# An antibody Fv against a Synechococcus TIGR03792 family protein

The target was a TIGR03792 family protein from an unclassified Synechococcus.

Target sequence: MSDQPIAIEHLCFRVPPGGQRAFVLQDEQVWGPALHQQPGFLGKEVWLDAEDPELVHLIIRWASHAAWKAFPSEQAEALDRQMRPFYVRLEQAREYQLWQPDLLGEGQA

Starting Fv: VH: QVQLVQSGAEVKKPGASVKVSCKAFGYTFFLTYIHWVRQAPGQGLEWVGWILINLGRTNYAQKFQGRVTMTRDTSISTAYMELSRLRSDDTAVYYCARSYVSTDSAYIWGQGTMVTVSS VL: DIQMTQSPSSVSASVGDRVTIACRASESTYGSVNWYQQRPGKAPQLLIYATDNLRSGVPSRFSGSGSGTDFTLTINSLQPEDFATYYCQQGYRTPLTFGGGTKLEIK

This is the structural model for those sequences.
């Protein structure tokens, strides 16, 4: 029913040298309101890469794969257009399923 | 304003290869999957594979493994699908279609490229 | 691979009718099911994504629903431009797969 596995979206961006703060603030301004309003958005973490200071990792948690894919493509592209001045390129795009060993065996309501 | 424009129709003999192009207009190819989907005459839609433009990473349906290669040239906003060792049952219209990196829905489609394989 | 079984394969209907097209997945797609319209001689066009989300610009007479393995596309009050072939597609796991299509014809 609503017991789908949590989906993890991982994006890694290369930013201009010294531009990590500007990227993070722009991401919060541009994406924050839209993600907060999207059903099934659970949260986002920003990881600054420990070995390459030009890399910024976005780890986004979704209640389900479907909730993630329900984000409108045209809106996502418009929001990304506002981000383009703040990054050089996308370095990684991966998806994961959070391990939840008791998800299918739960009988709780 | 975003459009995908594909190369023209091709007629090939069995055993040959074909390379279909898909050029994006409206803005730069970025953060994008380009899917290739084919449709034999009078038949339904069949997914061939996708390429993630930024990374060049590909995923092909098993039926096409070893015969298909998807590439891109981001400097001219063009994706390519090459299919080798053509057979008559490869006769189809080949579409490219675009989805954004965080969705799997193909919301912009090229006009299609007819590939005919006959002796 | 996830098989998508679409029914019926064809439907005859009149302008103004309500039509429902079904799509069943061989395993759960977790709501990652899209619907496309293809008019004769044209490329497919996205109507509905992620089960029930209308693409911008698609008329409200189109709606989607479903969960688990069973999905439907409903067209209320058919218009002349709605006579086309409709495809469901799962986007959950590669290889991405389409249903066999439903041809909607004027009665």
């Amino acid at each position: 029913m609503s017991d789908q596995p949590i989906a993890i979206e991982h994006l890694c961006f290369r930013v201009p040298p010294g531009g990590q703060r500007a990227f993070v603030l722009q991401d919060e301004q541009v994406w924050g309101p839209a993600l907060h309003q999207q059903p099934g958005f659970l949260g986002k973490e920003v990881w600054l890469d420990a070995e390459d200071p030009e890399l910024v990792h976005l780890i986004i948690r979704w209640a389900s794969h479907a909730a993630w894919k329900a984000f409108p493509s045209e809106q996502a592209e418009a929001l990304d257009r506002q981000m383009r001045p703040f990054y050089v390129r996308l370095e990684q795009a991966r998806e994961y399923q959070l391990w939840q060993p008791d998800l299918l065996g739960e009988g709780q309501a | 304003q975003v459009q995908l424009v594909q190369s023209g129709a091709e007629v090939k003999k069995p055993g040959a290869s074909v390379k279909v192009s898909c050029k994006a207009f409206g803005y730069t190819f970025f953060l994008t999957y380009i899917h290739w989907v084919r449709q034999a005459p009078g038949q339904g839609l069949e997914w061939v594979g996708w390429i993630l433009i930024n990374l060049g990473r590909t995923n092909y349906a098993q039926k096409f493994q070893g015969r298909v290669t998807m590439t891109r040239d981001t400097s001219i906003s063009t994706a390519y699908m090459e299919l080798s060792r053509l057979r008559s049952d490869d006769t189809a219209v080949y579409y490219c279609a675009r989805s954004y990196v965080s969705t799997d829905s193909a919301y912009i489609w090229g006009q299609g490229t007819m590939v005919t394989v006959s002796s | 691979d996830i098989q998508m079984t679409q029914s019926p394969s064809s439907v005859s209907a009149s302008v103004g009718d309500r039509v429902t097209i079904a799509c069943r997945a061989s395993e759960s797609t977790y709501g990652s099911v899209n619907w496309y319209q293809q008019r004769p001689g044209k490329a497919p066009q996205l109507l509905i994504y992620a089960t029930d989300n209308l693409r911008s610009g698609v008329p409200s007479r189109f709606s989607g629903s479903g969960s688990g393995t069973d999905f439907t596309l409903t067209i209320n009050s058919l218009q002349p431009e709605d006579f086309a072939t409709y495809y469901c597609q799962q986007g959950y796991r590669t290889p991405l797969t389409f249903g066999g299509g439903t041809k909607l014809e004027i009665k």

All structures and binding outcomes described here were predicted by computation, not measured.

## The light chain and CDR-H3

The first variant concerned L:G91->I, and its predicted binding improved. (L: and H: mark the binder's light and heavy chains, each numbered sequentially; target residues carry no prefix.) Glycine at this CDR-L3 position had made no lasting contact, whereas isoleucine rested against target K69. Lysine has a long hydrocarbon stem beneath its charge, and covering that stem probably explained the gain. This variant became the working design.

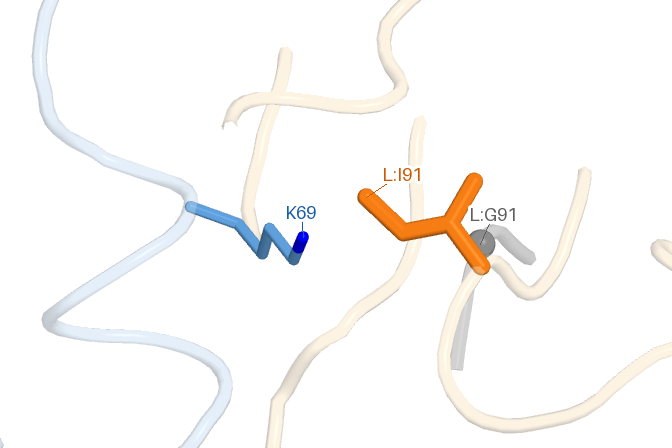
L:G91->I is shown beside target K69, with the old side chain gray, the new one orange and the target blue. These views use one predicted model apiece and draw its polar contacts as dashes; a bond that most other predictions lack is treated as absent in the text.

The combination of H:D104->Q, L:Y30->Q and L:A50->Y greatly weakened the predicted interaction. In the working design, H:D104 of CDR-H3 formed a salt bridge with target K69, L:Y30 of CDR-L1 lay against Q4 and P5, and L:A50 of CDR-L2 met A70. The variant could not be placed reliably on the target, so no new contacts could explain the loss. It was set aside.

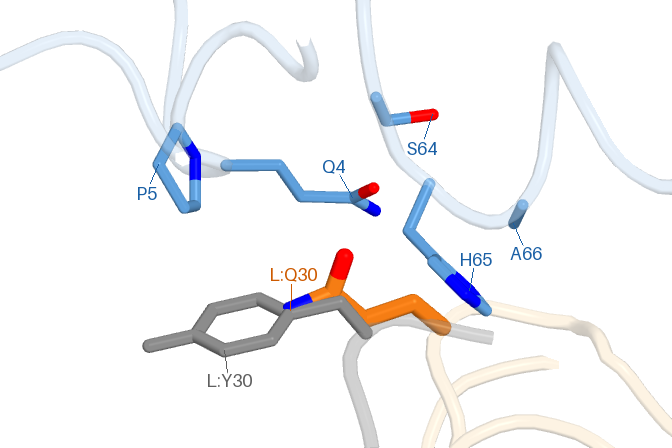
L:Y30->Q is shown with target Q4, P5, H65 and A66.

Together, H:L55->M, H:D104->Q and L:S32->L yielded a binder expected to grip far less firmly than the working design. Methionine preserved the CDR-H2 packing against target E91 and Q92, but glutamine gave up the K69 salt bridge. In CDR-L1, leucine exchanged a hydrogen bond to H65 for packing against H65 and K69, while L:Y92 and L:I91 lost their hold on those same residues. Leucine may have crowded out its neighbours, although its effect was not isolated. None of the replacements was kept.

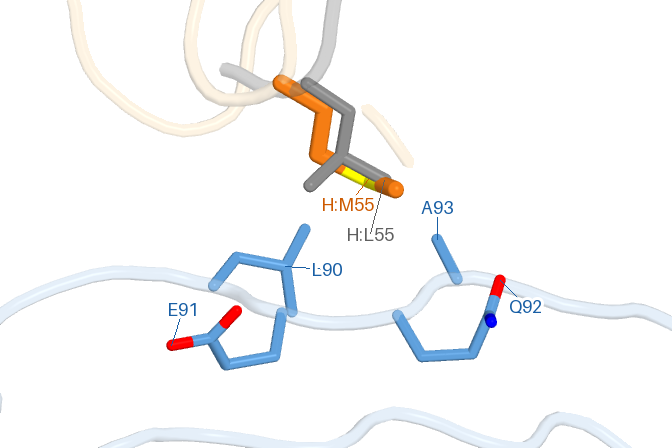
H:L55->M is shown along target L90, E91, Q92 and A93.

The predicted consequence of H:Y100->P, H:Y107->R and L:A50->S was weakened binding. The two CDR-H3 tyrosines had covered the target helix from S73 to D80. Proline reached only E77, and arginine only S73, without the former hydrogen bond to E77. Serine added a hydrogen bond to the backbone of target A66, but H:S102 lost contacts with W68 and K69. Reduced aromatic cover of the helix was one plausible cause among these simultaneous changes, and the working design stood.

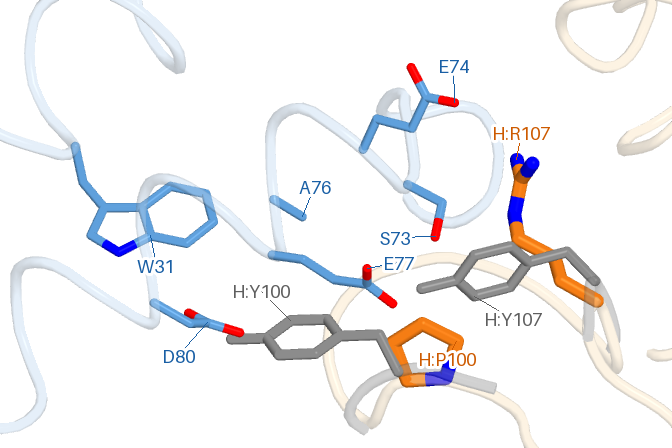
H:Y107->R and H:Y100->P are shown with target S73, E74, A76, E77 and D80.

For modelled binding, the set H:D104->F, H:S105->N and L:I91->G was harmful. Asparagine gained a hydrogen bond to target S73, but K69 lost both its salt bridge and its isoleucine packing, and phenylalanine scarcely reached it. Given the earlier comparison at L:91, the return to glycine probably contributed. The set was dropped.

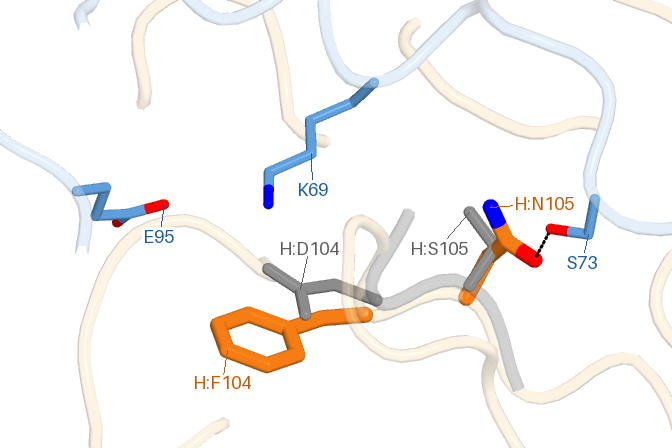
H:D104->F and H:S105->N are shown with target K69, S73 and E95.

When the replacement was L:Y30->H alone, predicted binding held about level. Histidine kept the packing against target P5 and lost that against Q4, suggesting that a smaller ring sufficed beside this loop. The working design retained tyrosine.

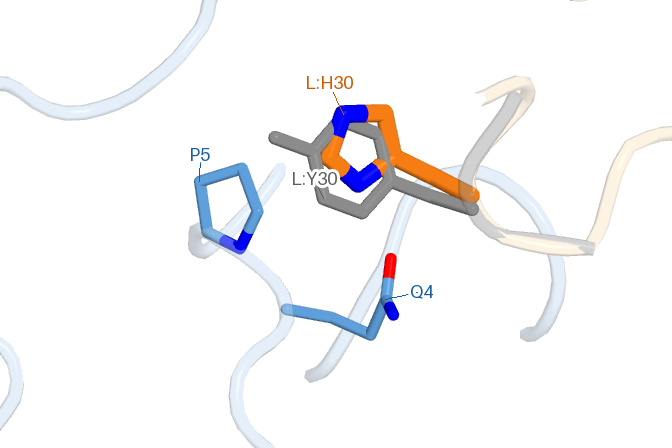
L:Y30->H is shown beside target Q4 and P5.

## The heavy-chain loops along the target's strands

H:N54->D, in CDR-H2, strengthened the predicted interaction and was carried forward. Both side chains lay against target L90, and neighbouring H:L55 now touched L90 as well. Aspartate has nearly the shape of asparagine but adds a negative charge. The loop may have settled more snugly, though the contacts revealed no partner for that charge.

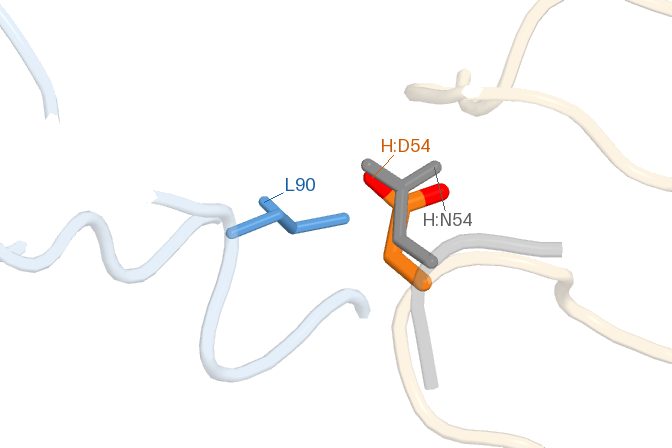
H:N54->D is shown beside target L90.

H:D54->Y gave a binder predicted to hold the target far less firmly than the working design. The packing against target L90 disappeared, and tyrosine only grazed R89. The site appeared to suit a compact side chain better than a large ring, and aspartate stayed.

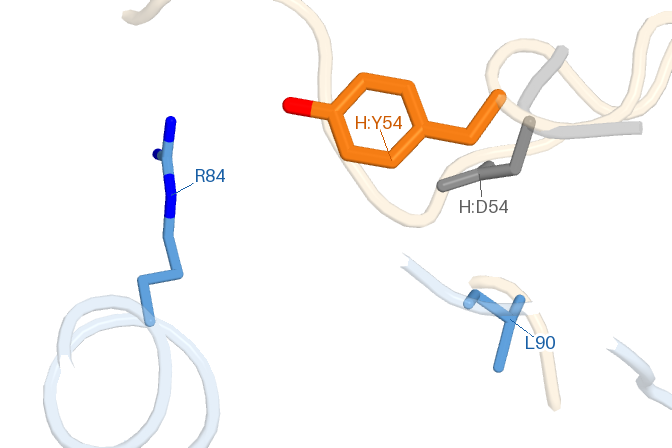
H:D54->Y is shown with target R84 and L90.

The computed consequence of H:L31->Y, in CDR-H1, was weaker binding. Tyrosine kept leucine's contacts with target F13, D80 and L90 and also reached L11. Elsewhere, new hydrogen bonds formed to D80 and E74, but H:F30 left R84, H:Y107 lost its hydrogen bond to E77, and L:R55 lost its salt bridge with E74. The larger ring may have shifted the binder along the helix at a net cost. Leucine was retained.

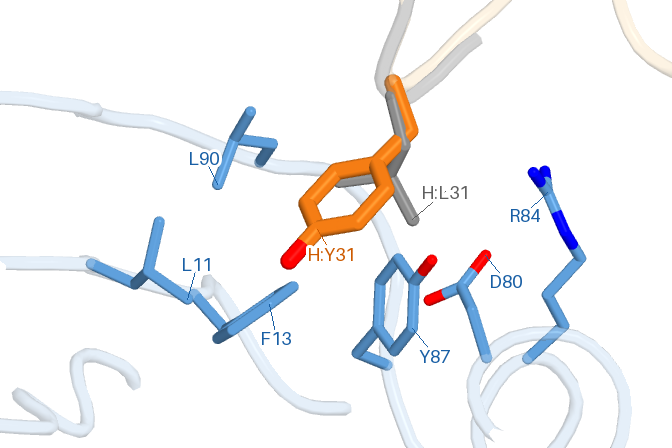
H:L31->Y is shown among target L11, F13, D80, R84, Y87 and L90.

For predicted binding, H:D104->W made little difference. Aspartate had paired with target K69 while lying close to the like-charged E95. Tryptophan packed against both and formed a hydrogen bond to E95, so new contacts and relief of repulsion may have offset the lost salt bridge. It was not adopted.

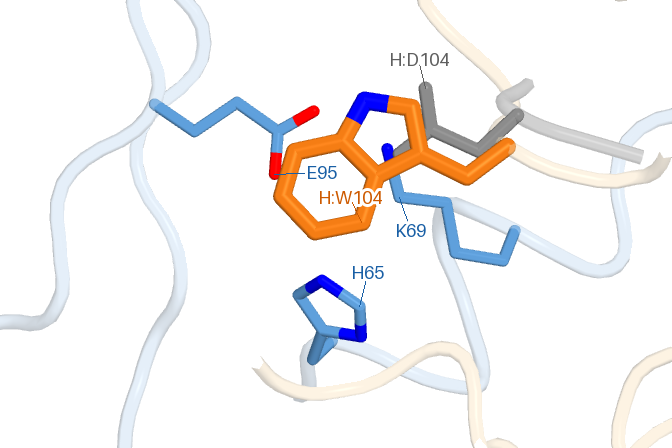
H:D104->W is shown with target H65, K69 and E95.

With H:L31->W, H:S102->M and L:Y30->H combined, modelled binding worsened sharply. Tryptophan exchanged contact with target D80 for Y87. In CDR-H3, methionine reached target L11 and W31 but forfeited serine's hydrogen bond to E9 and a backbone bond to K69. Histidine stayed beside Q4 and P5. Since histidine alone had been tolerated, the bulkier heavy-chain replacements were the likelier causes, separately or together. The working design was unchanged.

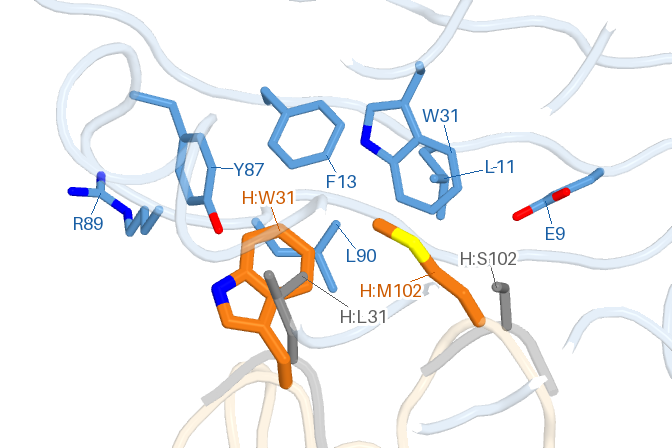
H:L31->W and H:S102->M are shown with target E9, L11, F13, W31, Y87 and L90.

H:L55->I left the predicted interaction much as it was. Leucine had touched target L90 and E91, whereas isoleucine touched E91 and Q92. This strand seemed to accept either aliphatic shape, and leucine remained.

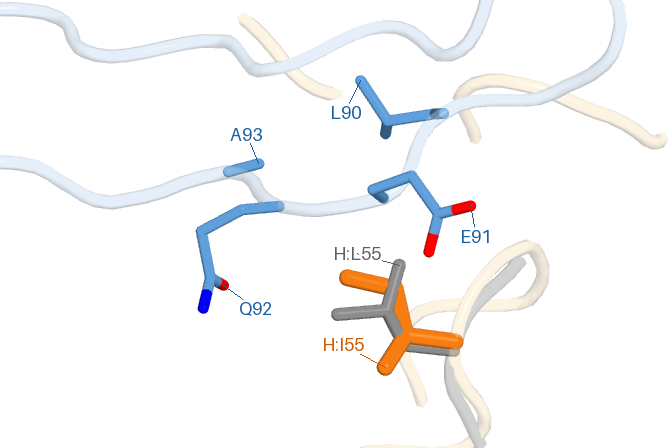
H:L55->I is shown along target L90, E91, Q92 and A93.

H:Y33->K, in CDR-H1, yielded a binder expected to grip more firmly, and it became the working design. Tyrosine had only brushed target A93, and lysine only brushed E95, while H:L55 lost its contact with L90 and H:S102 a backbone hydrogen bond to W68. Direct contacts did not explain the gain, although attraction between lysine and the acidic E95 could have acted over a distance.

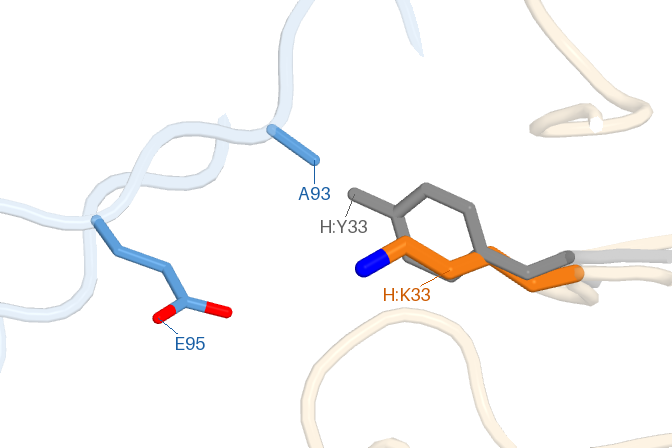
H:Y33->K is shown with target A93 and E95.

## The CDR-H3 tip and the edge of CDR-H2

The predicted consequence of H:T103->L, H:D104->G and H:S105->N was strengthened binding, and all three were kept. Leucine traded threonine's hydrogen bond to target S73 for packing across W68, K69, F71 and S73. Glycine removed both the K69 salt bridge and the negative charge near E95. Asparagine formed a hydrogen bond to the K69 backbone, where serine had hardly touched the target. Broader packing and a more pliable loop may have acted together, but no single replacement could be credited.

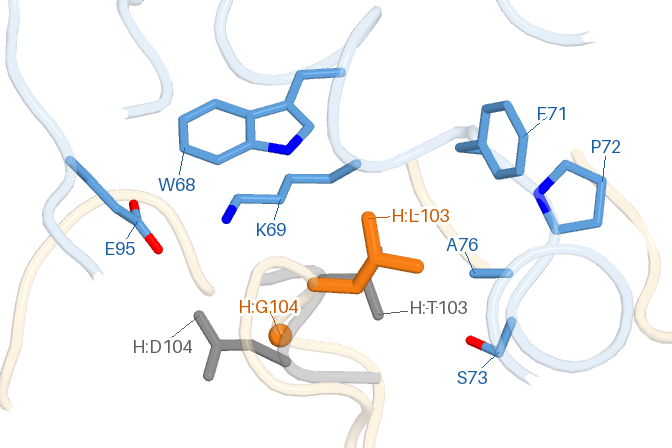
H:T103->L and H:D104->G are shown with target W68, K69, F71, S73 and E95.

For computed binding, H:L52->I was essentially inconsequential. Either side chain at this CDR-H2 position merely skimmed target A93, presumably too lightly for its branching to matter. Leucine was kept.

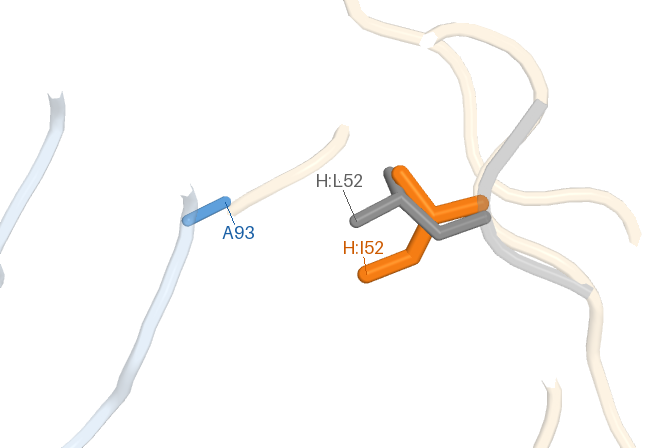
H:L52->I is shown beside target A93.

## The whole interface

The highest-ranked design carried L:G91->I, H:N54->D, H:Y33->K, H:T103->L, H:D104->G and H:S105->N. Its predicted binding was far better than that of the starting Fv. Its interface was modelled with confidence and included a salt bridge between H:K33 and target E95.

Final Fv: VH: QVQLVQSGAEVKKPGASVKVSCKAFGYTFFLTKIHWVRQAPGQGLEWVGWILIDLGRTNYAQKFQGRVTMTRDTSISTAYMELSRLRSDDTAVYYCARSYVSLGNAYIWGQGTMVTVSS VL: DIQMTQSPSSVSASVGDRVTIACRASESTYGSVNWYQQRPGKAPQLLIYATDNLRSGVPSRFSGSGSGTDFTLTINSLQPEDFATYYCQQIYRTPLTFGGGTKLEIK

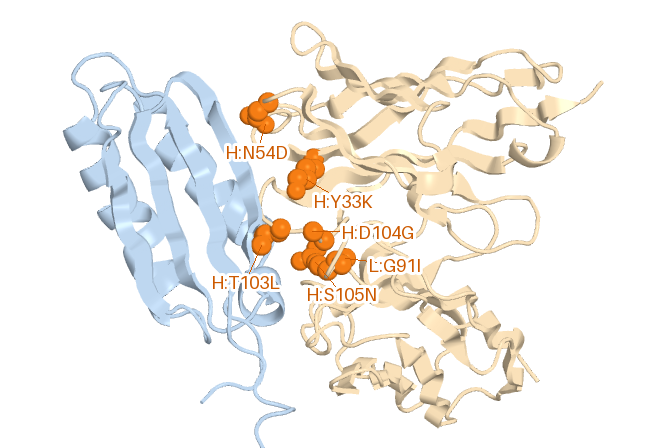
The final complex is shown with the target pale blue, the binder pale orange and the side chains that differ from the start as orange spheres.

The predictions favored aliphatic packing around target K69, supplied by L:I91 and H:L103, alongside hydrogen bonds from the small polar H:S102 and H:N105. A salt bridge from H:104 was dispensable: tryptophan was tolerated and glycine belonged to the best design, although combinations containing glutamine or phenylalanine fared poorly. Along the helix from S73 to D80, the preferred designs kept the aromatic H:Y100 and H:Y107, with H:R98 and L:R55 pairing with target E77 and E74.

Near the strands, the predictions favored leucine at H:31, a compact aspartate at H:54, an aliphatic residue at H:55 and lysine at H:33, with H:R57 hydrogen-bonded to target Q92 and A93. They disfavored large aromatics at H:31 and H:54, glycine at L:91, and the combination that stripped the tyrosines from the helix.